# Side-chain swaps in an antibody Fv against a Lysobacter protein

The target was the host attachment protein from Lysobacter, possibly a single domain of it: MKTWILVADEAHARLFESERLDGELSEVADFVHPEAHHADRGHRDRLPRAHQSVGSARHGIEPRTSTEEKVTREFAAELSEFLNEARVAHRYDHLVLMAAPAFLGSVRSELDPQVARMVTHALDKQITDASVDRIRDELRHLH

The starting Fv, with heavy (H:) and light (L:) chains each numbered sequentially, was: VH: QVQLKESGPGLVAPSQSLSITCTVSGFSFLLSKIHWVRQPPGKGLEWLGVIGALGDTDYNSALMSRLSINRDNSKSQVFLKLNSLQTDDTAIYYCARKMVRKKGYLKYWGQGTLVTVSA VL: DIQMTQSPASLSASVGETVTITCRASENIDRILAWYQHKQGKSPQLLVYNADTLLEGVPSRFSGSGSGTQFSLKINSLQPEDFGSYYCQHGYTPPWTFGGGTKLEIK

Backbone model:
């Protein structure tokens, strides 16, 4: 039985494989989403953008908010499509999701129903940058 | 911004092999399927094949004995190789990516690279 | 393999006219049919997907229709920028195939 563990946020996803939930983790892939970094930087630089509320009817806020939402939804959809292709190729039997809270919701909403049925655990954990040992520790607490 | 760019040899002799590189940016390459399409001069578009995120391929039936598609994830590149070239392999070669979550449609295209097969 | 038969192969029309291009699939492809515009020296551009859905930014004078094996692209009130080649394409199952194309020329 192969379990895939997806650890992700809106900018980064790491994929691990394990034969047993409490066994060794092998890193399968590391996905970086360049578009998410631009949207994230724009958000952090937006404190002076309160003036955008004045122009919101003309695209000031809506295009930027819509762009950020589109980028996040696109990444979640790309991950979902990949997971479904891997399911069809019999690359995993079970799926564990660990993602930042808002992104976990996005990923789950984009999953193919057949992939969704393979999810055994979905955890609100923002640990995309964590060590393999930390990720293993989180898996050991699943019972 | 999604971008794809083809790089090819330009001129190649018959019976040799063609190799074209597609370099992508502005989206998650590792999650993407990349398609190849060509257009011979004065003729229509011809789908050549696709390589998926896991390296699986599907090819045009008429070309599958001569065609291979490979990817190098560390460089964000996909490679098209066509062996045993003939003059009717002269064409503009494109790489393309489909719409996410939409089946069967190519939204993002490279600008194309002309390959001429002549002695 | 699924064959796409596109008609006509060429078409001459004047600015302001309405034209229709047809595409027949050799097997049922549901609605998984796209239309592309391809101008000389440019990359193909997706116009219509899912048989009748316009890509964002495509002028509303374009419309697609059909399902199963019969499809059409209609261009109302032709503009100078509409002249070029048009292709249908199924993406139902690999291998994907294009129609033979329709060259739309100014009369």
């Amino acid at each position: 039985m192969k379990t895939w563990i997806l650890v992700a946020d809106e900018a980064h996803a790491r994929l691990f494989e394990s034969e047993r939930l409490d066994g060794e983790l092998s890193e399968v892939a590391d996905f970086v989403h360049p578009e998410a970094h631009h949207a994230d930087r724009g958000h952090r630089d937006r404190l002076p953008r309160a003036h955008q509320s004045v122009g919101s009817a003309r695209h000031g806020i809506e295009p930027r908010t819509s762009t950020e939402e589109k980028v996040t939804r696109e990444f979640a959809a790309e991950l979902s499509e990949f997971l479904n292709e891997a399911r069809v190729a019999h690359r995993y039997d079970h799926l564990v999701l660990m993602a930042a809270p808002a992104f976990l919701g996005s990923v789950r909403s984009e999953l193919d129903p057949q992939v969704a049925r393979m999810v055994t655990h979905a955890l609100d954990k923002q640990i995309t940058d964590a060590s393999v040992d930390r990720i293993r520790d989180e898996l050991r607490h699943l019972h | 911004q999604v971008q794809l760019k083809e790089s090819g040899p330009g001129l190649v002799a018959p019976s040799q092999s063609l190799s074209i590189t597609c370099t992508v940016s502005g989206f998650s390459f590792l999650l993407s399927k990349i398609h190849w399409v060509r257009q011979p001069p004065g003729k229509g578009l011809e789908w050549l094949g696709v390589i998926g995120a896991l390296g699986d391929t599907d090819y045009n039936s008429a070309l599958m004995s001569r065609l291979s598609i490979n990817r190098d994830n560390s460089k964000s590149q996909v490679f098209l190789k066509l062996n045993s070239l003939q003059t009717d392999d002269t064409a503009i070669y494109y790489c393309a990516r489909k719409m996410v979550r939409k089946k069967g449609y190519l939204k993002y295209w490279g600008q194309g690279t002309l390959v001429t097969v002549s002695a | 393999d699924i064959q796409m038969t596109q008609s006509p192969a060429s078409l001459s029309a004047s600015v302001g006219e309405t034209v229709t291009i047809t595409c027949r699939a050799s097997e049922n492809i549901d609605r998984i049919l796209a239309w592309y515009q391809h101008k000389q020296g440019k990359s193909p551009q997706l116009l219509v997907y899912n048989a009748d859905t316009l890509l964002e930014g495509v002028p509303s004078r374009f419309s697609g229709s059909g399902s199963g094996t019969q499809f059409s692209l209609k261009i109302n009130s032709l503009q100078p920028e509409d002249f070029g080649s048009y292709y249908c394409q199924h993406g139902y199952t690999p291998p994907w195939t294009f129609g033979g194309g329709t060259k739309l020329e100014i009369k």

Every structure here, and every gain, loss or tie, was computed rather than measured.

## Design 1: H:G26T + H:S28D + H:L54V

In CDR-H1, H:G26 grazed the target's E35, and H:S28 grazed V32, H33, F75 and E78 (residues without a prefix are the target's). H:L54, in CDR-H2, rested against F82, A86 and R91.

This design greatly underperformed the starting Fv in silico and had no reliable pose. Valine may have been too short to cover F82, or aspartate repelled by E78, but the swaps could not be judged separately.

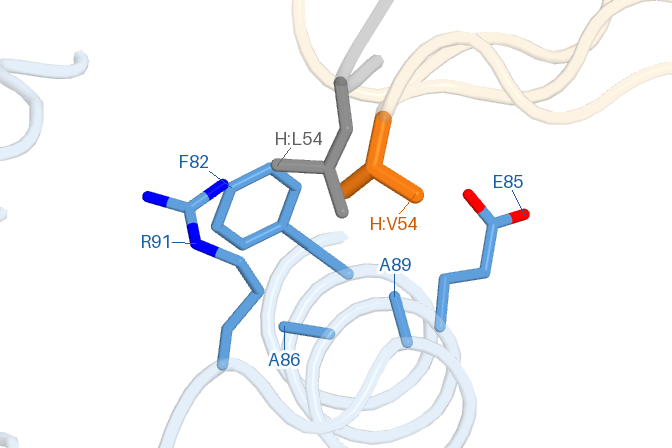
H:L54V near F82, A86 and R91, with the old side chain gray, the new one orange and target residues blue. In every panel, a dashed line is a polar contact in that particular model; the text follows the consensus of the predictions, so the two can differ.

## Design 2: H:L31D

H:L31, in CDR-H1, nestled among F31, F75, E78, L79 and F82, a largely hydrophobic patch formed by a strand and a helix.

The swap was predicted to destabilize the complex severely, and no credible placement remained. Aspartate probably gave up the nonpolar packing while putting a poorly solvated negative charge beside E78.

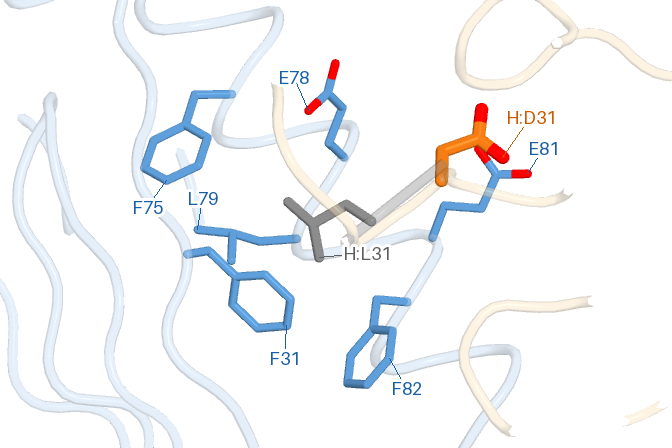
H:L31D with F31, F75, E78, L79 and F82.

## Design 3: H:L54S + H:V100Q

H:L54 covered F82, A86 and R91, while H:V100, in CDR-H3, lay against A77 and E78 on the same helix as F82.

The pair was computed to be highly unfavorable, leaving the binding mode uncertain. Both swaps made a hydrophobic contact residue polar, so either could have cost important packing.

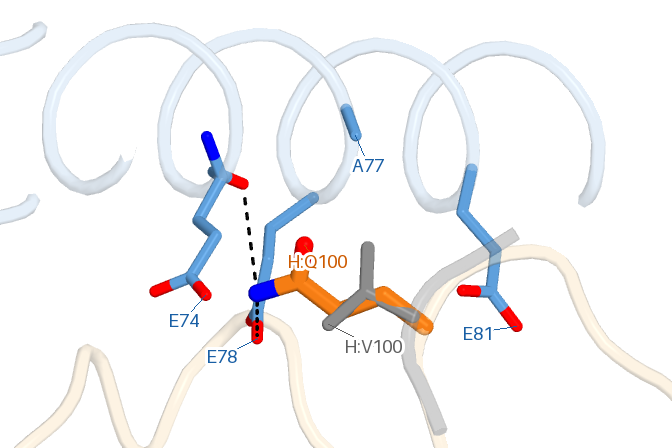
H:V100Q beside E74, A77, E78 and E81.

## Design 4: H:G26D + H:L54Y + H:R97Y

Besides H:G26 near E35 and H:L54 on F82, this design changed H:R97 of CDR-H3, which formed a salt bridge with E78.

Binding was predicted to be badly impaired, with no dependable pose, and the starting Fv remained the incumbent. Adding an acid and removing a base probably suited this acidic surface poorly, and tyrosine may have crowded position 54.

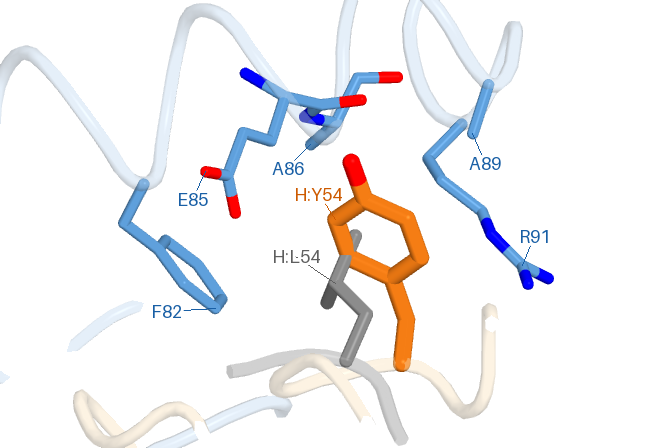
H:L54Y near F82, E85, A86 and R91.

## Design 5: H:S32H

H:S32, in CDR-H1, had no consistent contact with the target.

The variant outperformed the incumbent in silico by a wide margin and replaced it. Histidine packed against E78 and hydrogen-bonded to it, apparently bridging a gap too wide for serine.

The wider interface shifted too. H:S28 gained a hydrogen bond to the V32 backbone, and the backbones of H:A53 and H:L54 bonded to E85. The H:K33–E85 and H:R97–E78 salt bridges disappeared, as did the H:R101–S80 hydrogen bond. A closer fit seemed to outweigh those losses.

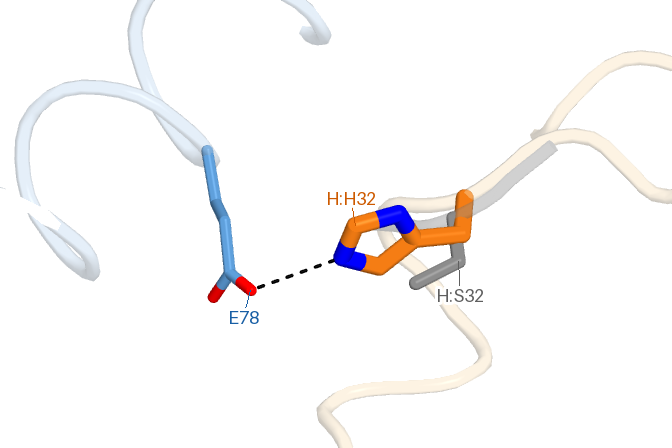
H:S32H next to E78.

## Design 6: H:G26D + H:L31K + H:R97T

H:G26 skirted P34 and E35, H:L31 occupied the hydrophobic patch, and H:R97 now only brushed E78.

These swaps were predicted to be very harmful, and the Fv could not be placed reliably. Given design 2, the charge at position 31 was the leading suspect, although the other swaps may have contributed.

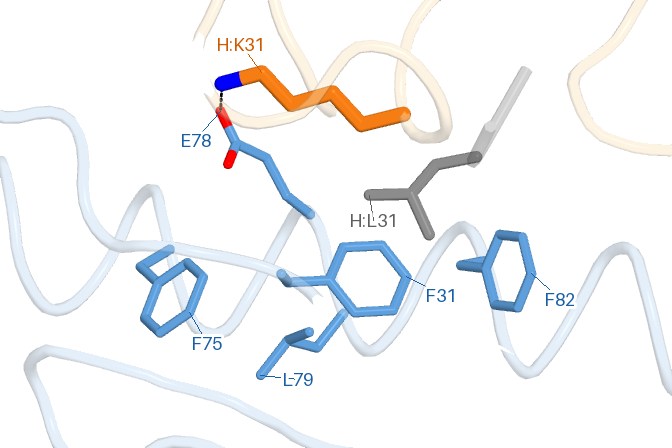
H:L31K among F31, F75, E78, L79 and F82.

## Design 7: H:F27V

H:F27, in CDR-H1, made only glancing contact with P34.

The computed effect was strongly unfavorable. Valine still grazed P34, but the backbone-mediated hydrogen bonds to V32 and E85 from design 5 were lost. Instead, H:S28 bonded to E78, H:K33 regained its E85 salt bridge and H:L54 reached W4. The direct contact did not explain the loss; the phenyl ring may have supported the loop's shape from within.

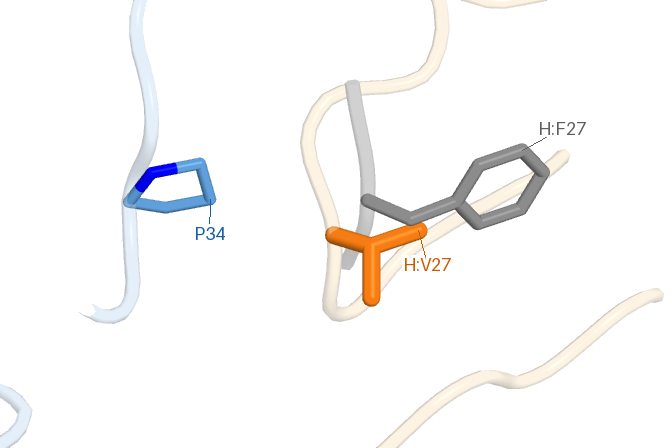
H:F27V near P34.

## Design 8: H:F27L + H:L30F + H:L54Y

H:F27 bordered P34, and H:L30 leaned on F31. H:L54 contacted F82, E85, A86 and R91, with its backbone bonded to E85.

The combination was predicted to destabilize the complex greatly and yielded no trustworthy pose. All three positions kept substantial nonpolar surface, which suggested that shape mattered too, though no single swap could be blamed.

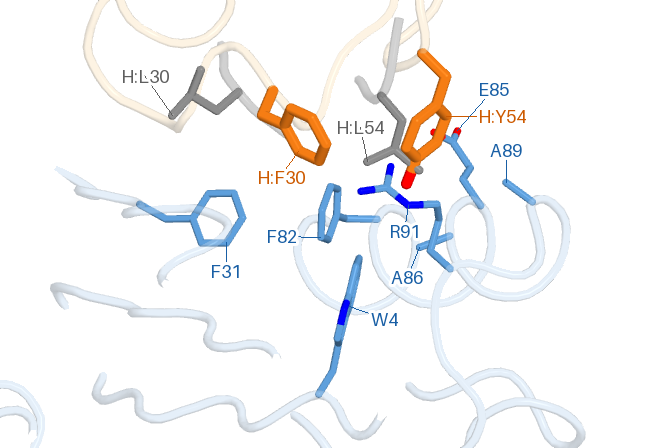
H:L54Y + H:L30F with F31, F82, E85, A86 and R91.

## Design 9: H:S28T + H:K102H

H:S28 hydrogen-bonded to the V32 backbone, and H:K102, in CDR-H3, lightly touched E81.

Predicted to improve binding, this pair was carried into the new incumbent. Threonine kept the hydrogen bond and added packing against F31, plausibly through its extra methyl group. H:H102 stayed at the fringe of E81. The new packing offered the simplest explanation, but neither swap was tested alone.

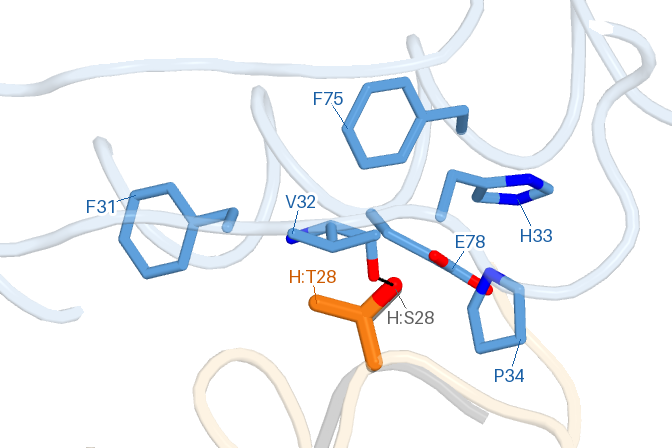
H:S28T near F31, V32 and H33.

## Design 10: L:T53S

L:T53, in CDR-L2, had no lasting contact with the target.

The swap was predicted to be harmless but no help, so it was not kept. Serine likewise made no steady contact. A salt bridge between nearby L:E56 and K70 vanished, suggesting that it contributed little.

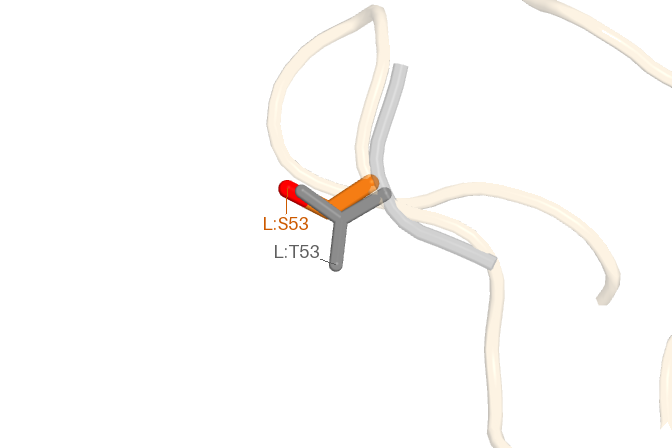
L:T53S, with no target residue close enough to be drawn.

## Design 11: H:D56A + H:T57P + L:P94L

H:D56, in CDR-H2, sat close to the like-charged E85. Neither its neighbor H:T57 nor L:P94, in CDR-L3, steadily touched the target.

The result outperformed the incumbent in silico, and all three swaps were retained. None of the new residues made a persistent target contact. Relief of repulsion from E85 was a likely reason, although the proline changes could also have altered the loops.

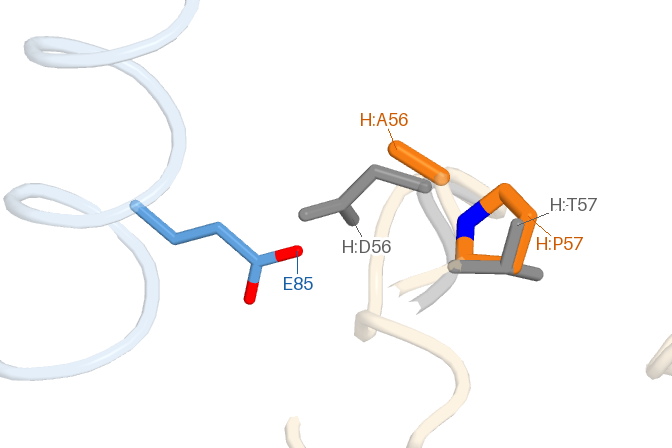
H:D56A + H:T57P with E85.

## Design 12: H:L31K + H:A53V

H:L31 still filled the hydrophobic patch. H:A53, in CDR-H2, packed against F82 and bonded to E85 through its backbone.

A large impairment of binding was predicted, with no convincing pose. As in design 6, lysine's charge probably suited the patch poorly despite the neighboring E78. Valine may also have crowded F82.

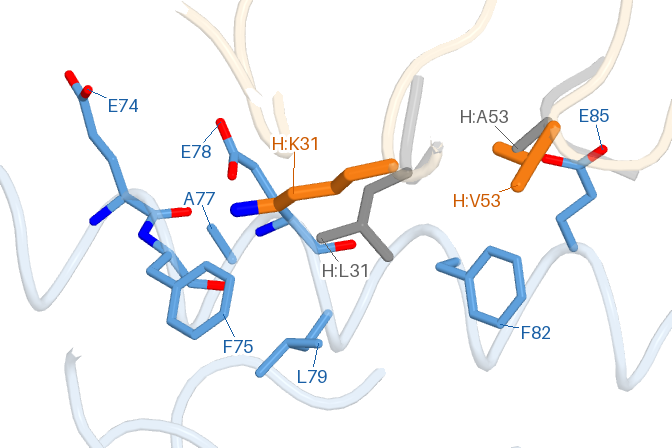
H:L31K + H:A53V laid onto the earlier design's pose, near F75, E78, L79, F82 and E85.

## Design 13: H:T28V

H:T28 lay against F31 and hydrogen-bonded to the V32 backbone.

The change was computed to be about neutral, and threonine stayed. Valine, similar in shape but without a hydroxyl, lost the hydrogen bond and packed against both F31 and H33. The added packing apparently made up for the bond.

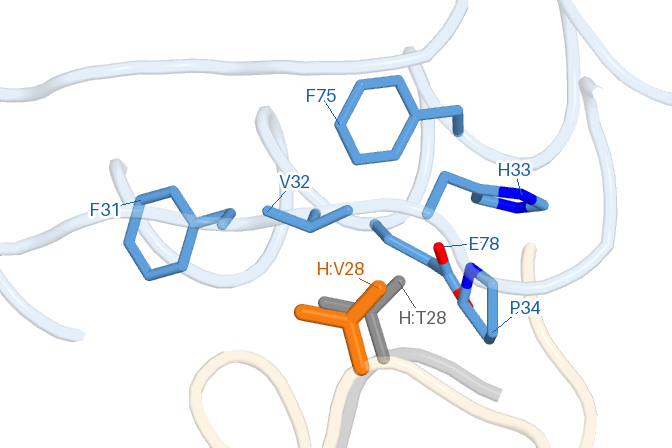
H:T28V beside F31, V32 and H33.

## Design 14: H:K33Y + H:G52I + L:E56D

H:K33, in CDR-H1, rested on E85, which H:G52 in CDR-H2 just grazed. L:E56 formed a salt bridge with K70.

This design fell far below the incumbent in silico, and its pose was unresolved. Added bulk around E85 seemed a likelier cause than shortening L:E56, whose bridge had looked dispensable in design 10.

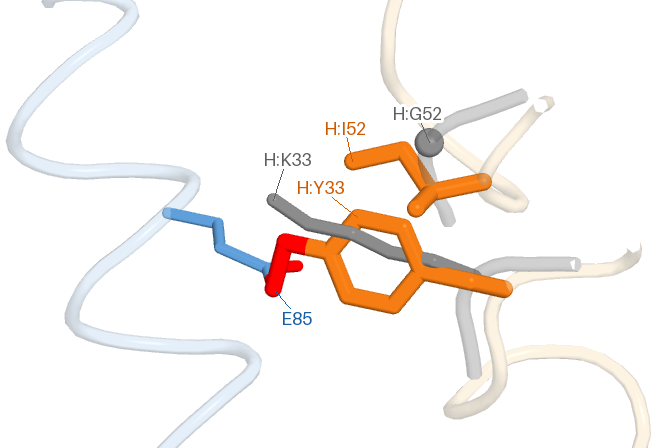
H:K33Y + H:G52I near E85.

## Design 15: H:G52A + H:A53L + H:R101G

H:G52 bordered E85, while H:A53 touched F82 and bonded to E85. H:R101, in CDR-H3, packed against A77 and E110, formed a salt bridge with E110 and bonded to E81 through its backbone, though it lay near the like-charged R73.

The swaps were predicted to be strongly harmful. Glycine retained only the backbone bond to E81. H:A52 made no steady contact, and H:L53 still met F82, but positions 53 and 54 both lost their hold on E85. Larger side chains may have displaced CDR-H2, and losing the arginine probably added to the cost.

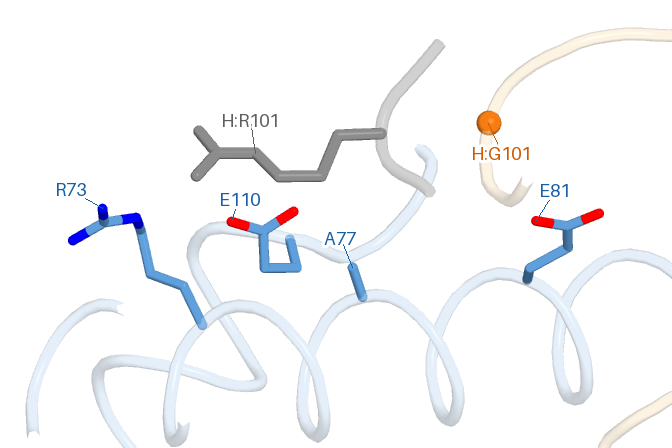
H:R101G with R73, A77, E81 and E110.

## The final design

Design 11 was the overall best, carrying H:S28T + H:S32H + H:D56A + H:T57P + H:K102H + L:P94L. It far outperformed the starting Fv in silico, with a confidently modelled interface.

Its sequence was: VH: QVQLKESGPGLVAPSQSLSITCTVSGFTFLLHKIHWVRQPPGKGLEWLGVIGALGAPDYNSALMSRLSINRDNSKSQVFLKLNSLQTDDTAIYYCARKMVRHKGYLKYWGQGTLVTVSA VL: DIQMTQSPASLSASVGETVTITCRASENIDRILAWYQHKQGKSPQLLVYNADTLLEGVPSRFSGSGSGTQFSLKINSLQPEDFGSYYCQHGYTLPWTFGGGTKLEIK

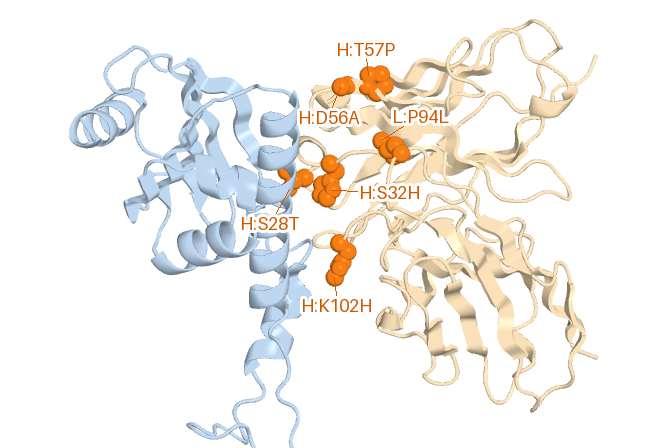
The final complex, with the target pale blue, the binder pale orange and side chains differing from the start as orange spheres.

## What the target wanted

The predictions favored hydrophobic contacts from the heavy chain: leucine at H:31 among F31, F75, L79 and F82, flanked by H:L30 on F31 and H:L54 on F82 and A86. H:V100 added packing on E74 and A77. Single swaps most directly supported leucine at H:31, histidine at H:32 to engage E78, and phenylalanine at H:27, perhaps as a loop support. At H:28, threonine and valine served about equally.

Around this core, the favored designs paired H:K98 with E81 and H:R101 with E110. They also kept small residues at H:52 and H:53, where the CDR-H2 backbone approached E85.

The predictions argued against charge at H:31 and a smaller side chain at H:27. More tentatively, since the evidence came from combined swaps, they disfavored replacing H:L54 or H:R101, and placing bulk or negative charge beside E85.